# Nanobody mutations at a helix and strand of an AsnC family regulator

A tyrosine projecting from a helix marked the binding site on the target, an AsnC family transcriptional regulator from Rhodobacterales. The site also took in a neighbouring strand. All structures and binding outcomes here were predicted by computer, not measured.

Target sequence: MTCVFVQVRWKPGLTYRVAEQIVLREIHSELYSTSGAFDLLMKLYIPEGADVGKYINDHLLDIPGIERTLTTPTFKAF

Starting nanobody, numbered sequentially rather than by an antibody scheme: QVQLVETGGGLVQAGGSLRLSCAASGNIFSIVYMGWFRQAPGKQRELVAAIDRDGGLDYADSVKGRFTISRDNTKGSVYLQMNSLKPEDTAVYYCAALVEDPSGRLDAYWGRGTQVTVSS

A model of the two together, with the target as the first chain:
């Protein structure tokens, strides 16, 4: 499993609906509300050999209310 | 930790009304989004109605104008008034709460569900 972080910005006027949809899909290991340019920080694990970009798009793209995402794959924990 | 207990389900004729109640206990002041989801046999669980910490309302299109969610902020309870019920509303209704801890971590809690059956 590969560890990936995804930051999510939701559209104005949509509150915690995006967060609840992420939780319903059970694809994350941790989910946090954040301030600044993004509203959520998601930690998840992706199958080895999977295309990270495609995996994220396939599991998140159809959630209504997402404005944008930023995906940060990881290589090594210190 | 939050515990959720649903009441108010049952059997009702089409066109009738039911009022569901969800009592929350535990860390209720950390709830940021709370409401009702439903699951009919062979279907995925879907949002029915929810209310966020700031009072924002979220309704499924299929229930707008017929269902009304309300909240008692002092008790952490939510209520769903269901009017003009249709057989298509038959499902198990689950109370759900999204909880935010001091670090910003979000977790969901679910009740056991209550059956709503609408006969034609």
């Amino acid at each position: 499993m590969t560890c990936v972080f995804v930051q999510v910005r939701w559209k104005p006027g949509l509150t915690y609906r995006v967060a609840e949809q992420i939780v319903l899909r059970e694809i994350h290991s941790e989910l946090y509300s954040t301030s600044g340019a993004f509203d959520l920080l998601m930690k998840l694990y992706i199958p080895e050999g999977a295309d990270v970009g495609k995996y994220i798009n396939d599991h998140l793209l159809d959630i209504p209310g997402i404005e944008r995402t930023l995906t940060t794959p990881t290589f090594k924990a210190f | 930790q939050v515990q959720l207990v649903e009441t108010g389900g049952g059997l009702v004729q089409a066109g009738g009304s039911l009022r569901l109640s969800c009592a929350a206990s535990g860390n209720i002041f950390s709830i940021v989004y709370m409401g009702w989801f439903r699951q009919a046999p062979g279907k995925q669980r879907e949002l029915v109605a929810a209310i966020d910490r700031d009072g924002g309302l979220d309704y499924a299109d299929s229930v707008k104008g017929r269902f009304t969610i309300s909240r008692d902020n002092t008790k952490g309870s939510v209520y769903l008034q269901m009017n003009s019920l249709k057989p298509e509303d038959t499902a198990v209704y689950y109370c759900a709460a999204l909880v935010e801890d001091p670090s910003g971590r979000l977790d969901a809690y679910w009740g056991r569900g209550t059956q709503v059956t609408v006969s034609s």

Initially, binder Val32, Tyr33, Arg53 and Leu98 surrounded that tyrosine, target Tyr16, while framework residues Phe37 and Trp110 covered target Leu24. The binder's CDR3 loop formed backbone hydrogen bonds with the target strand. Each mutant was compared with the template, the best design so far.

## 1. Positions 52 and 104

Mutating binder aspartate 52 to glutamate and glycine 104 to histidine was predicted to stabilize binding. In CDR2, Asp52 had only grazed the target, whereas the longer Glu52 lay against target Leu14 and hydrogen-bonded to the backbone of Thr15 and Tyr16. His104 kept glycine's backbone bond to target Ser33. The added reach may have helped, although neither mutation was tested alone. Both entered the template.

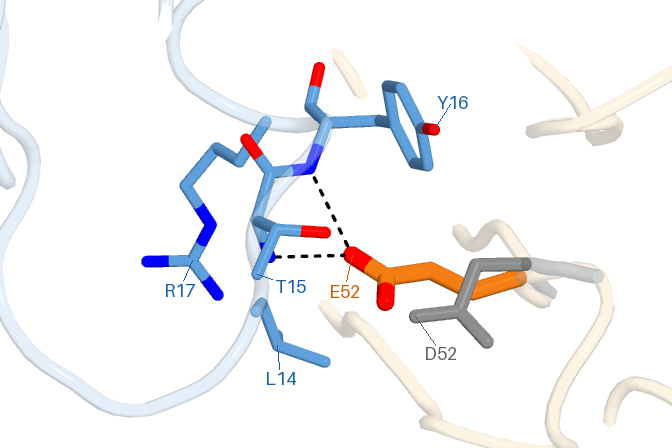
Aspartate 52 to glutamate near target Leu14, Thr15 and Tyr16, with the old side chain gray, the new orange and the target blue. These views use one predicted model apiece and draw its polar contacts as dashes; the text follows the consensus of the predictions, so the two can differ.

## 2. Positions 32, 52, 106 and 108

Valine 32 to glycine, glutamate 52 to valine, leucine 106 to phenylalanine and alanine 108 to valine were notable for greatly impairing predicted binding. No reliable complex emerged. Valine could not supply Glu52's side-chain hydrogen bonds, and glycine removed a side chain that had met target Tyr16; either loss may have contributed.

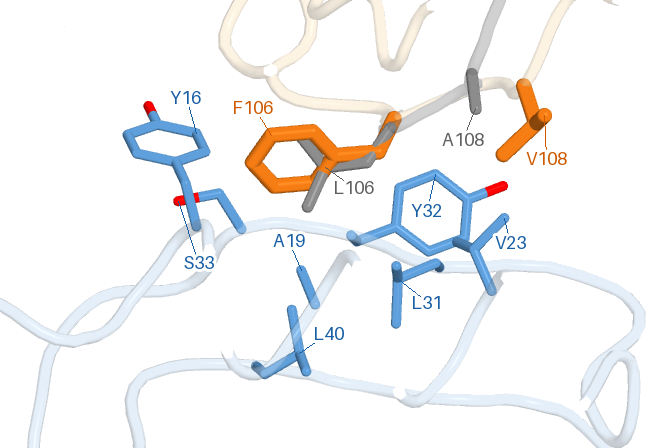
Leucine 106 to phenylalanine and alanine 108 to valine near target Val23 and Leu31.

## 3. Positions 53 and 105

With arginine 53 to lysine and arginine 105 to lysine, modelled binding persisted about unchanged. Position 53 had no consistent contact before or after. Lys105 lost arginine's salt bridge to target Glu30 but rested against Glu30 and Tyr32, suggesting that the bridge was dispensable. The template was retained.

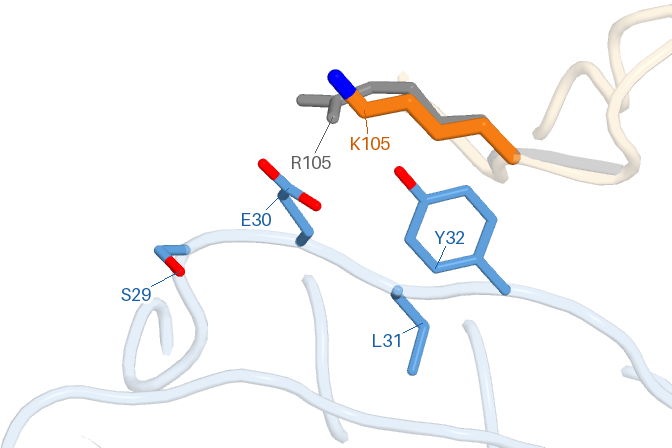
Arginine 105 to lysine beside target Glu30 and Tyr32.

## 4. Positions 57 and 106

Introduced together, leucine 57 to serine and leucine 106 to tryptophan severely compromised computed affinity. Binder Leu57 had been peripheral, but Leu106 had fitted against target Leu31, Tyr32 and Ser33. An indole may have been too large there, though no dependable structure showed this.

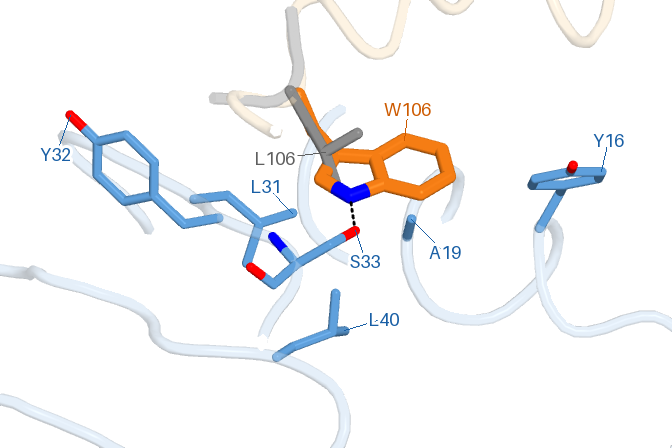
Leucine 106 to tryptophan near target Leu31, Tyr32 and Ser33.

## 5. Positions 52, 58, 104 and 105

With glutamate 52 to aspartate, aspartate 58 to glutamate, histidine 104 to tyrosine and arginine 105 to leucine, predicted affinity sank below the template's. Glu58 preserved a salt bridge to target Arg17, and Tyr104 the backbone bond to Ser33. The likelier costs were the hydrogen bonds lost by the shorter Asp52 and the missing positive charge beside target Glu30.

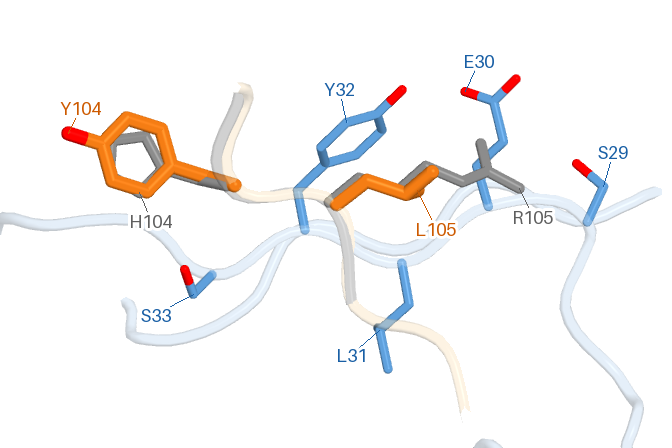
Arginine 105 to leucine and histidine 104 to tyrosine along target Glu30 to Ser33.

## 6. Positions 32 and 52

Valine 32 to tyrosine with glutamate 52 to aspartate was computed to be strongly destabilizing for binding. Binder Val32, in CDR1, had touched target Tyr16. Altering that contact while shortening residue 52 may have unsettled this end of the site, but the mutant could not be placed reliably.

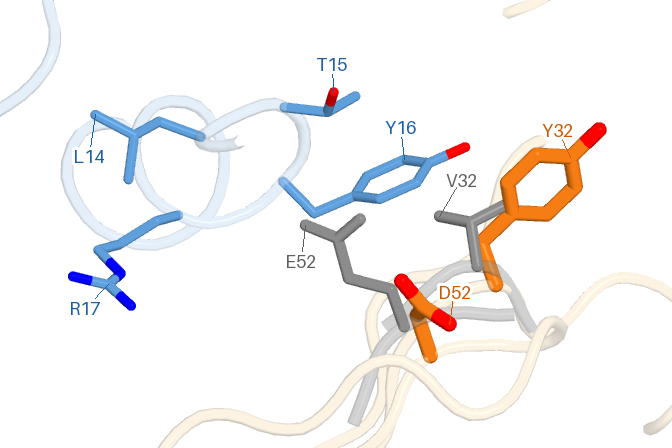
Glutamate 52 to aspartate and valine 32 to tyrosine near target Thr15 and Tyr16.

## 7. Positions 33 and 52

Tyrosine 33 to histidine and glutamate 52 to tyrosine merited attention for sharply impairing modelled binding. Binder Tyr33 had spanned target Tyr16, Arg17 and Glu20, which a smaller ring might cover less well. Glu52's hydrogen-bonding carboxylate was also gone. The new contacts remained uncertain.

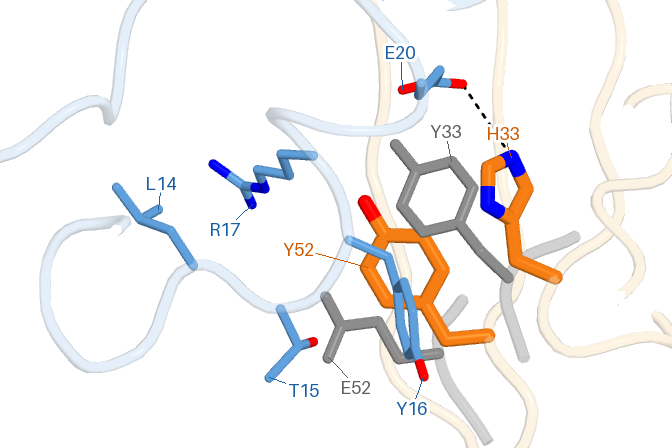
Glutamate 52 to tyrosine and tyrosine 33 to histidine near target Tyr16, Arg17 and Glu20.

## 8. Positions 96 and 106

For alanine 96 to leucine with leucine 106 to aspartate, predicted binding deteriorated greatly, leaving no credible arrangement. Binder Ala96 had only brushed target Glu20. Aspartate at 106 would put a charge where leucine had met target Leu31, plausibly at a high cost in desolvation.

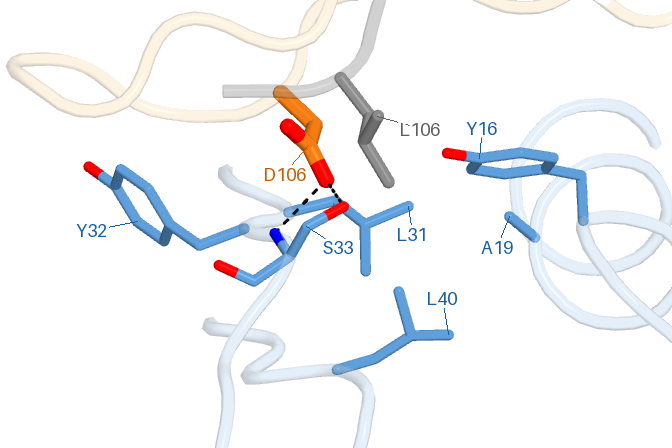
Leucine 106 to aspartate near target Leu31 and Ser33.

## 9. Positions 56 and 98

Introducing glycine 56 to tryptophan and leucine 98 to asparagine gave a much weaker expected affinity. No trustworthy complex resulted. Polar asparagine may have replaced leucine poorly against target Tyr16, or tryptophan may have crowded CDR2 near target Leu14.

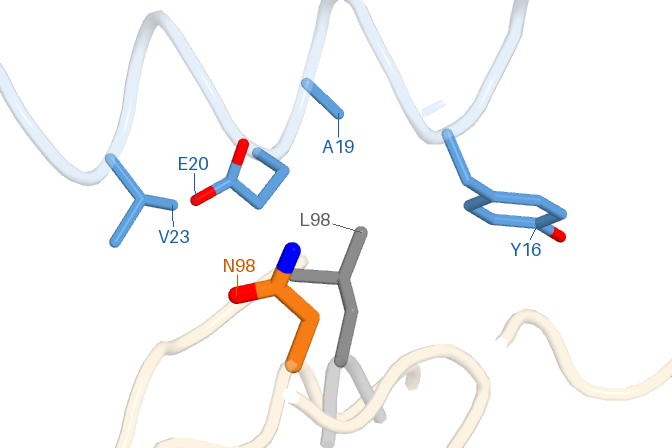
Leucine 98 to asparagine near target Tyr16 and Glu20.

## 10. Positions 58, 96, 104 and 105

After aspartate 58 to glycine, alanine 96 to phenylalanine, histidine 104 to arginine and arginine 105 to valine, computed affinity fell far below the template's. The mutations removed the salt-bridge partners of target Arg17 and Glu30 and added bulk near Glu20. Without a reliable structure, their effects could not be separated.

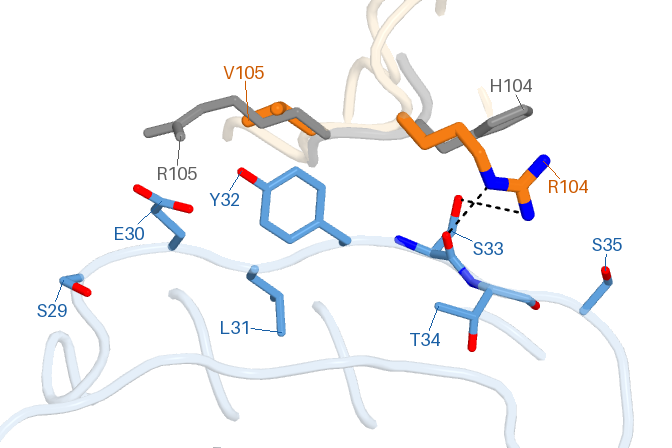
Histidine 104 to arginine and arginine 105 to valine along target Glu30 to Ser33.

## 11. Positions 57 and 105

Leucine 57 to tryptophan with arginine 105 to asparagine was predicted to destabilize binding severely. The binder's placement was unresolved. Short, neutral asparagine probably could not reproduce arginine's contacts with target Glu30 and Tyr32, and tryptophan near target Leu14 may also have hurt.

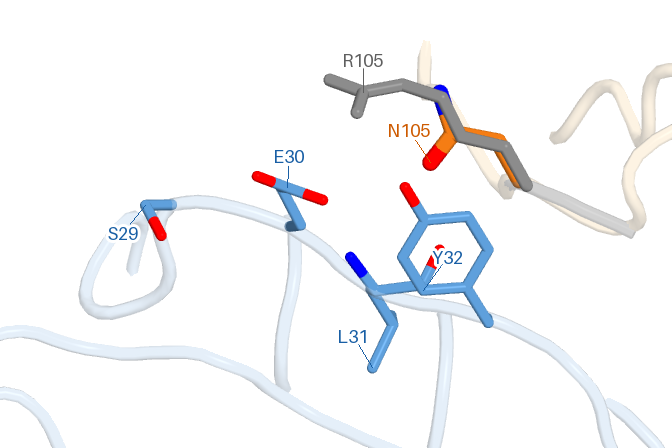
Arginine 105 to asparagine beside target Glu30 and Tyr32.

## 12. Positions 32, 53, 58 and 105

Valine 32 to phenylalanine, arginine 53 to lysine, aspartate 58 to valine and arginine 105 to lysine were notable for improving predicted binding. The binder shifted: Phe32 left target Tyr16, Lys53 settled against it, and Leu98 gained contact with target Glu20. However, the salt bridges to target Arg17 and Glu30 disappeared, and binder Glu52 approached the like-charged Glu20, so the contacts did not readily explain the gain. The two lysines alone had been neutral, implicating Phe32, Val58 or the combination. All four entered the template.

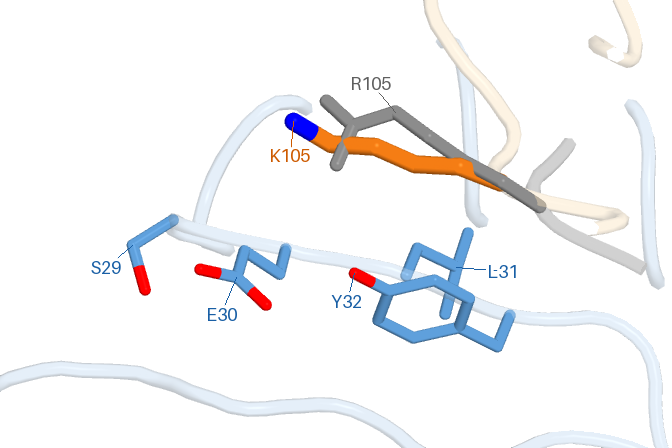
Arginine 105 to lysine near target Glu30, Leu31 and Tyr32.

## 13. Positions 33, 103, 105 and 106

For tyrosine 33 to aspartate, serine 103 to asparagine, lysine 105 to glutamate and leucine 106 to proline, modelled binding deteriorated drastically. No convincing complex formed. The new carboxylates could have repelled target Glu20 and Glu30, and proline lacked the amide hydrogen for backbone pairing with target Leu31.

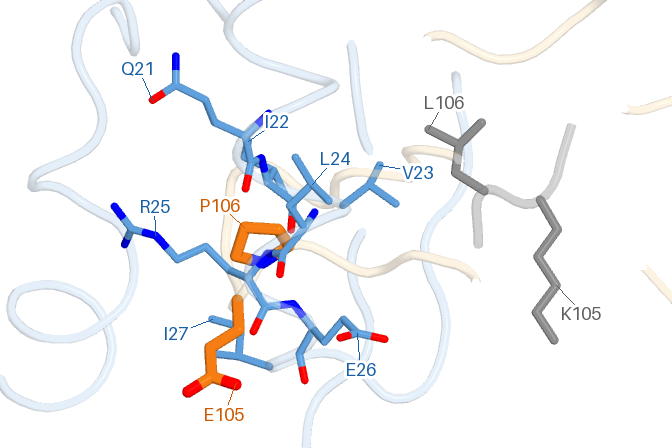
Leucine 106 to proline and lysine 105 to glutamate, overlaid on the template's pose, with target Val23, Leu24 and Glu26.

## 14. Positions 56 and 103

Introduced into the binder, glycine 56 to threonine and serine 103 to glycine roughly conserved predicted affinity. Thr56 gained a marginal contact with target Arg17, residue 103 still only skimmed target Tyr32, and binder Phe32 settled against target Glu20. Both mutated sites appeared peripheral, and the template was kept.

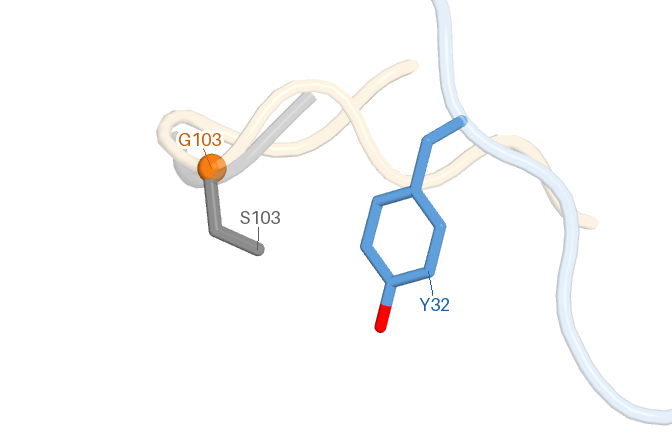
Serine 103 to glycine beside target Tyr32.

## 15. Positions 33, 53, 103 and 105

With tyrosine 33 to isoleucine, lysine 53 to serine, serine 103 to tyrosine and lysine 105 to phenylalanine, expected affinity dropped far below the template's. Binder Tyr33 had covered target Glu20 and Leu24, Lys53 had met Tyr16, and Lys105 had adjoined Glu30. Helix and strand contacts may have suffered together, although the new geometry was undetermined.

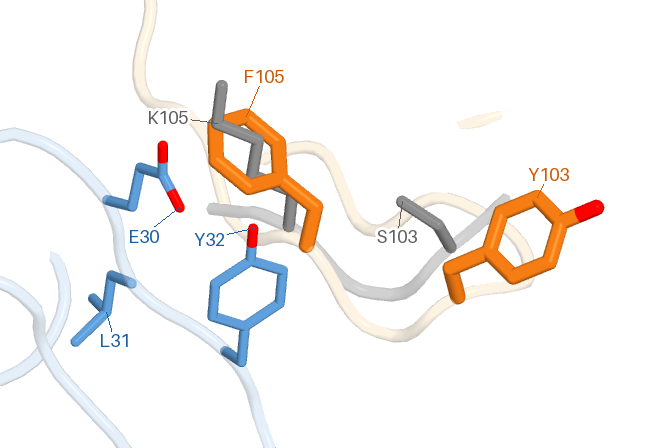
Lysine 105 to phenylalanine and serine 103 to tyrosine near target Glu30 and Tyr32.

## 16. Positions 52, 103, 105 and 106

Glutamate 52 to tyrosine, serine 103 to glycine, lysine 105 to arginine and leucine 106 to isoleucine were computed to destabilize binding greatly. Yet Tyr52 replaced a like-charge approach to target Glu20 with a hydrogen bond, and Arg105 regained the Glu30 salt bridge. Losses may have outweighed these gains: binder Ile106, Lys53 and Leu98 no longer lay against target Val23, Tyr16 and Leu24, respectively, and Trp110 lost a hydrogen bond to target Glu26.

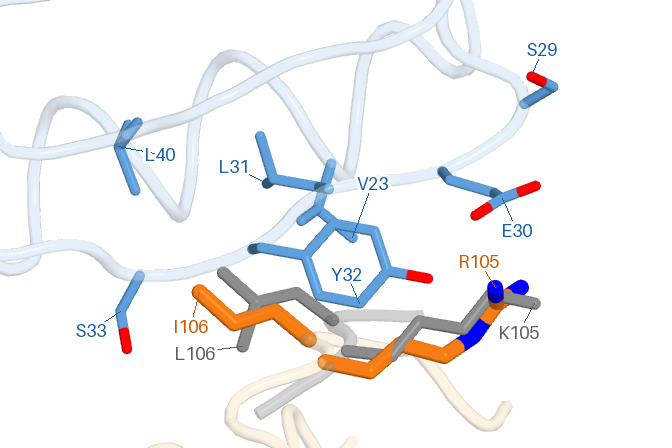
Leucine 106 to isoleucine and lysine 105 to arginine near target Val23, Glu30 and Leu31.

## 17. Positions 56 and 99

Glycine 56 to threonine and valine 99 to threonine merited attention for improving modelled binding. Thr56 again brushed target Arg17, residue 99 had no lasting contact in either form, and binder Leu106 gained packing against target Ser33. Thr56 had been neutral alongside Gly103, hinting at an indirect role for Thr99, but the contacts left the gain largely unexplained. Both mutations were kept.

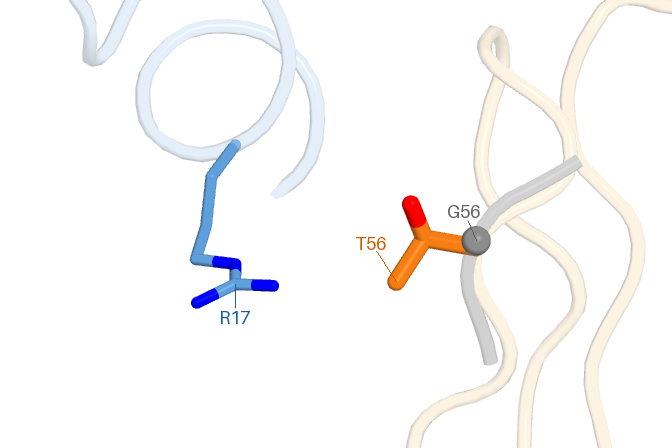
Glycine 56 to threonine beside target Arg17.

## The resulting design

Mutant 17 was the best overall. It was predicted to bind far better than the starting nanobody, with moderate confidence in its interface, and carried Phe32, Glu52, Lys53, Thr56, Val58, Thr99, His104 and Lys105.

Final sequence: QVQLVETGGGLVQAGGSLRLSCAASGNIFSIFYMGWFRQAPGKQRELVAAIEKDGTLVYADSVKGRFTISRDNTKGSVYLQMNSLKPEDTAVYYCAALTEDPSHKLDAYWGRGTQVTVSS

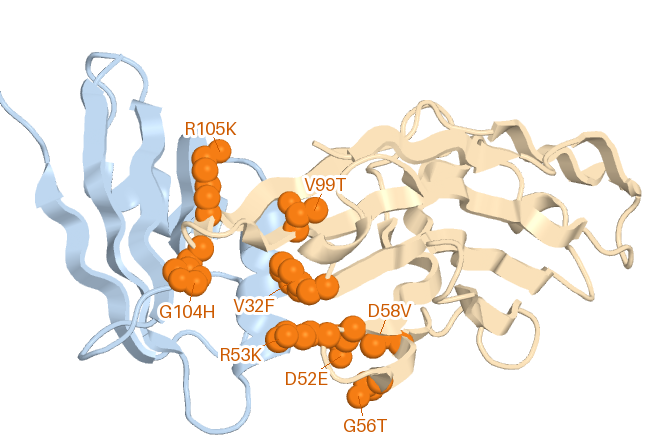
The final complex, with the target pale blue, the binder pale orange and side chains differing from the start as orange spheres.

## What the predictions favored

Along the target strand, the predictions favored backbone bonds from binder residues 104 and 106 to Ser33 and Leu31, leucine at 106, and a long, positive side chain at 105 beside target Glu30 and Tyr32. On the helix, they favored aromatic and aliphatic cover of target Glu20, Val23 and Leu24 by binder Tyr33, Phe37, Leu98 and Trp110. In the final CDR2, Lys53 lay against target Tyr16, and Glu52 formed a salt bridge with Arg17 despite nearby Glu20.

Every mutant that replaced binder Tyr33, Glu52, Leu57, Leu98 or Leu106, enlarged Ala96, or removed the positive charge at 105 fared worse. Those mutations always came with others, so individual blame remained uncertain, but the predictions favored avoiding them and preserving packing across both helix and strand.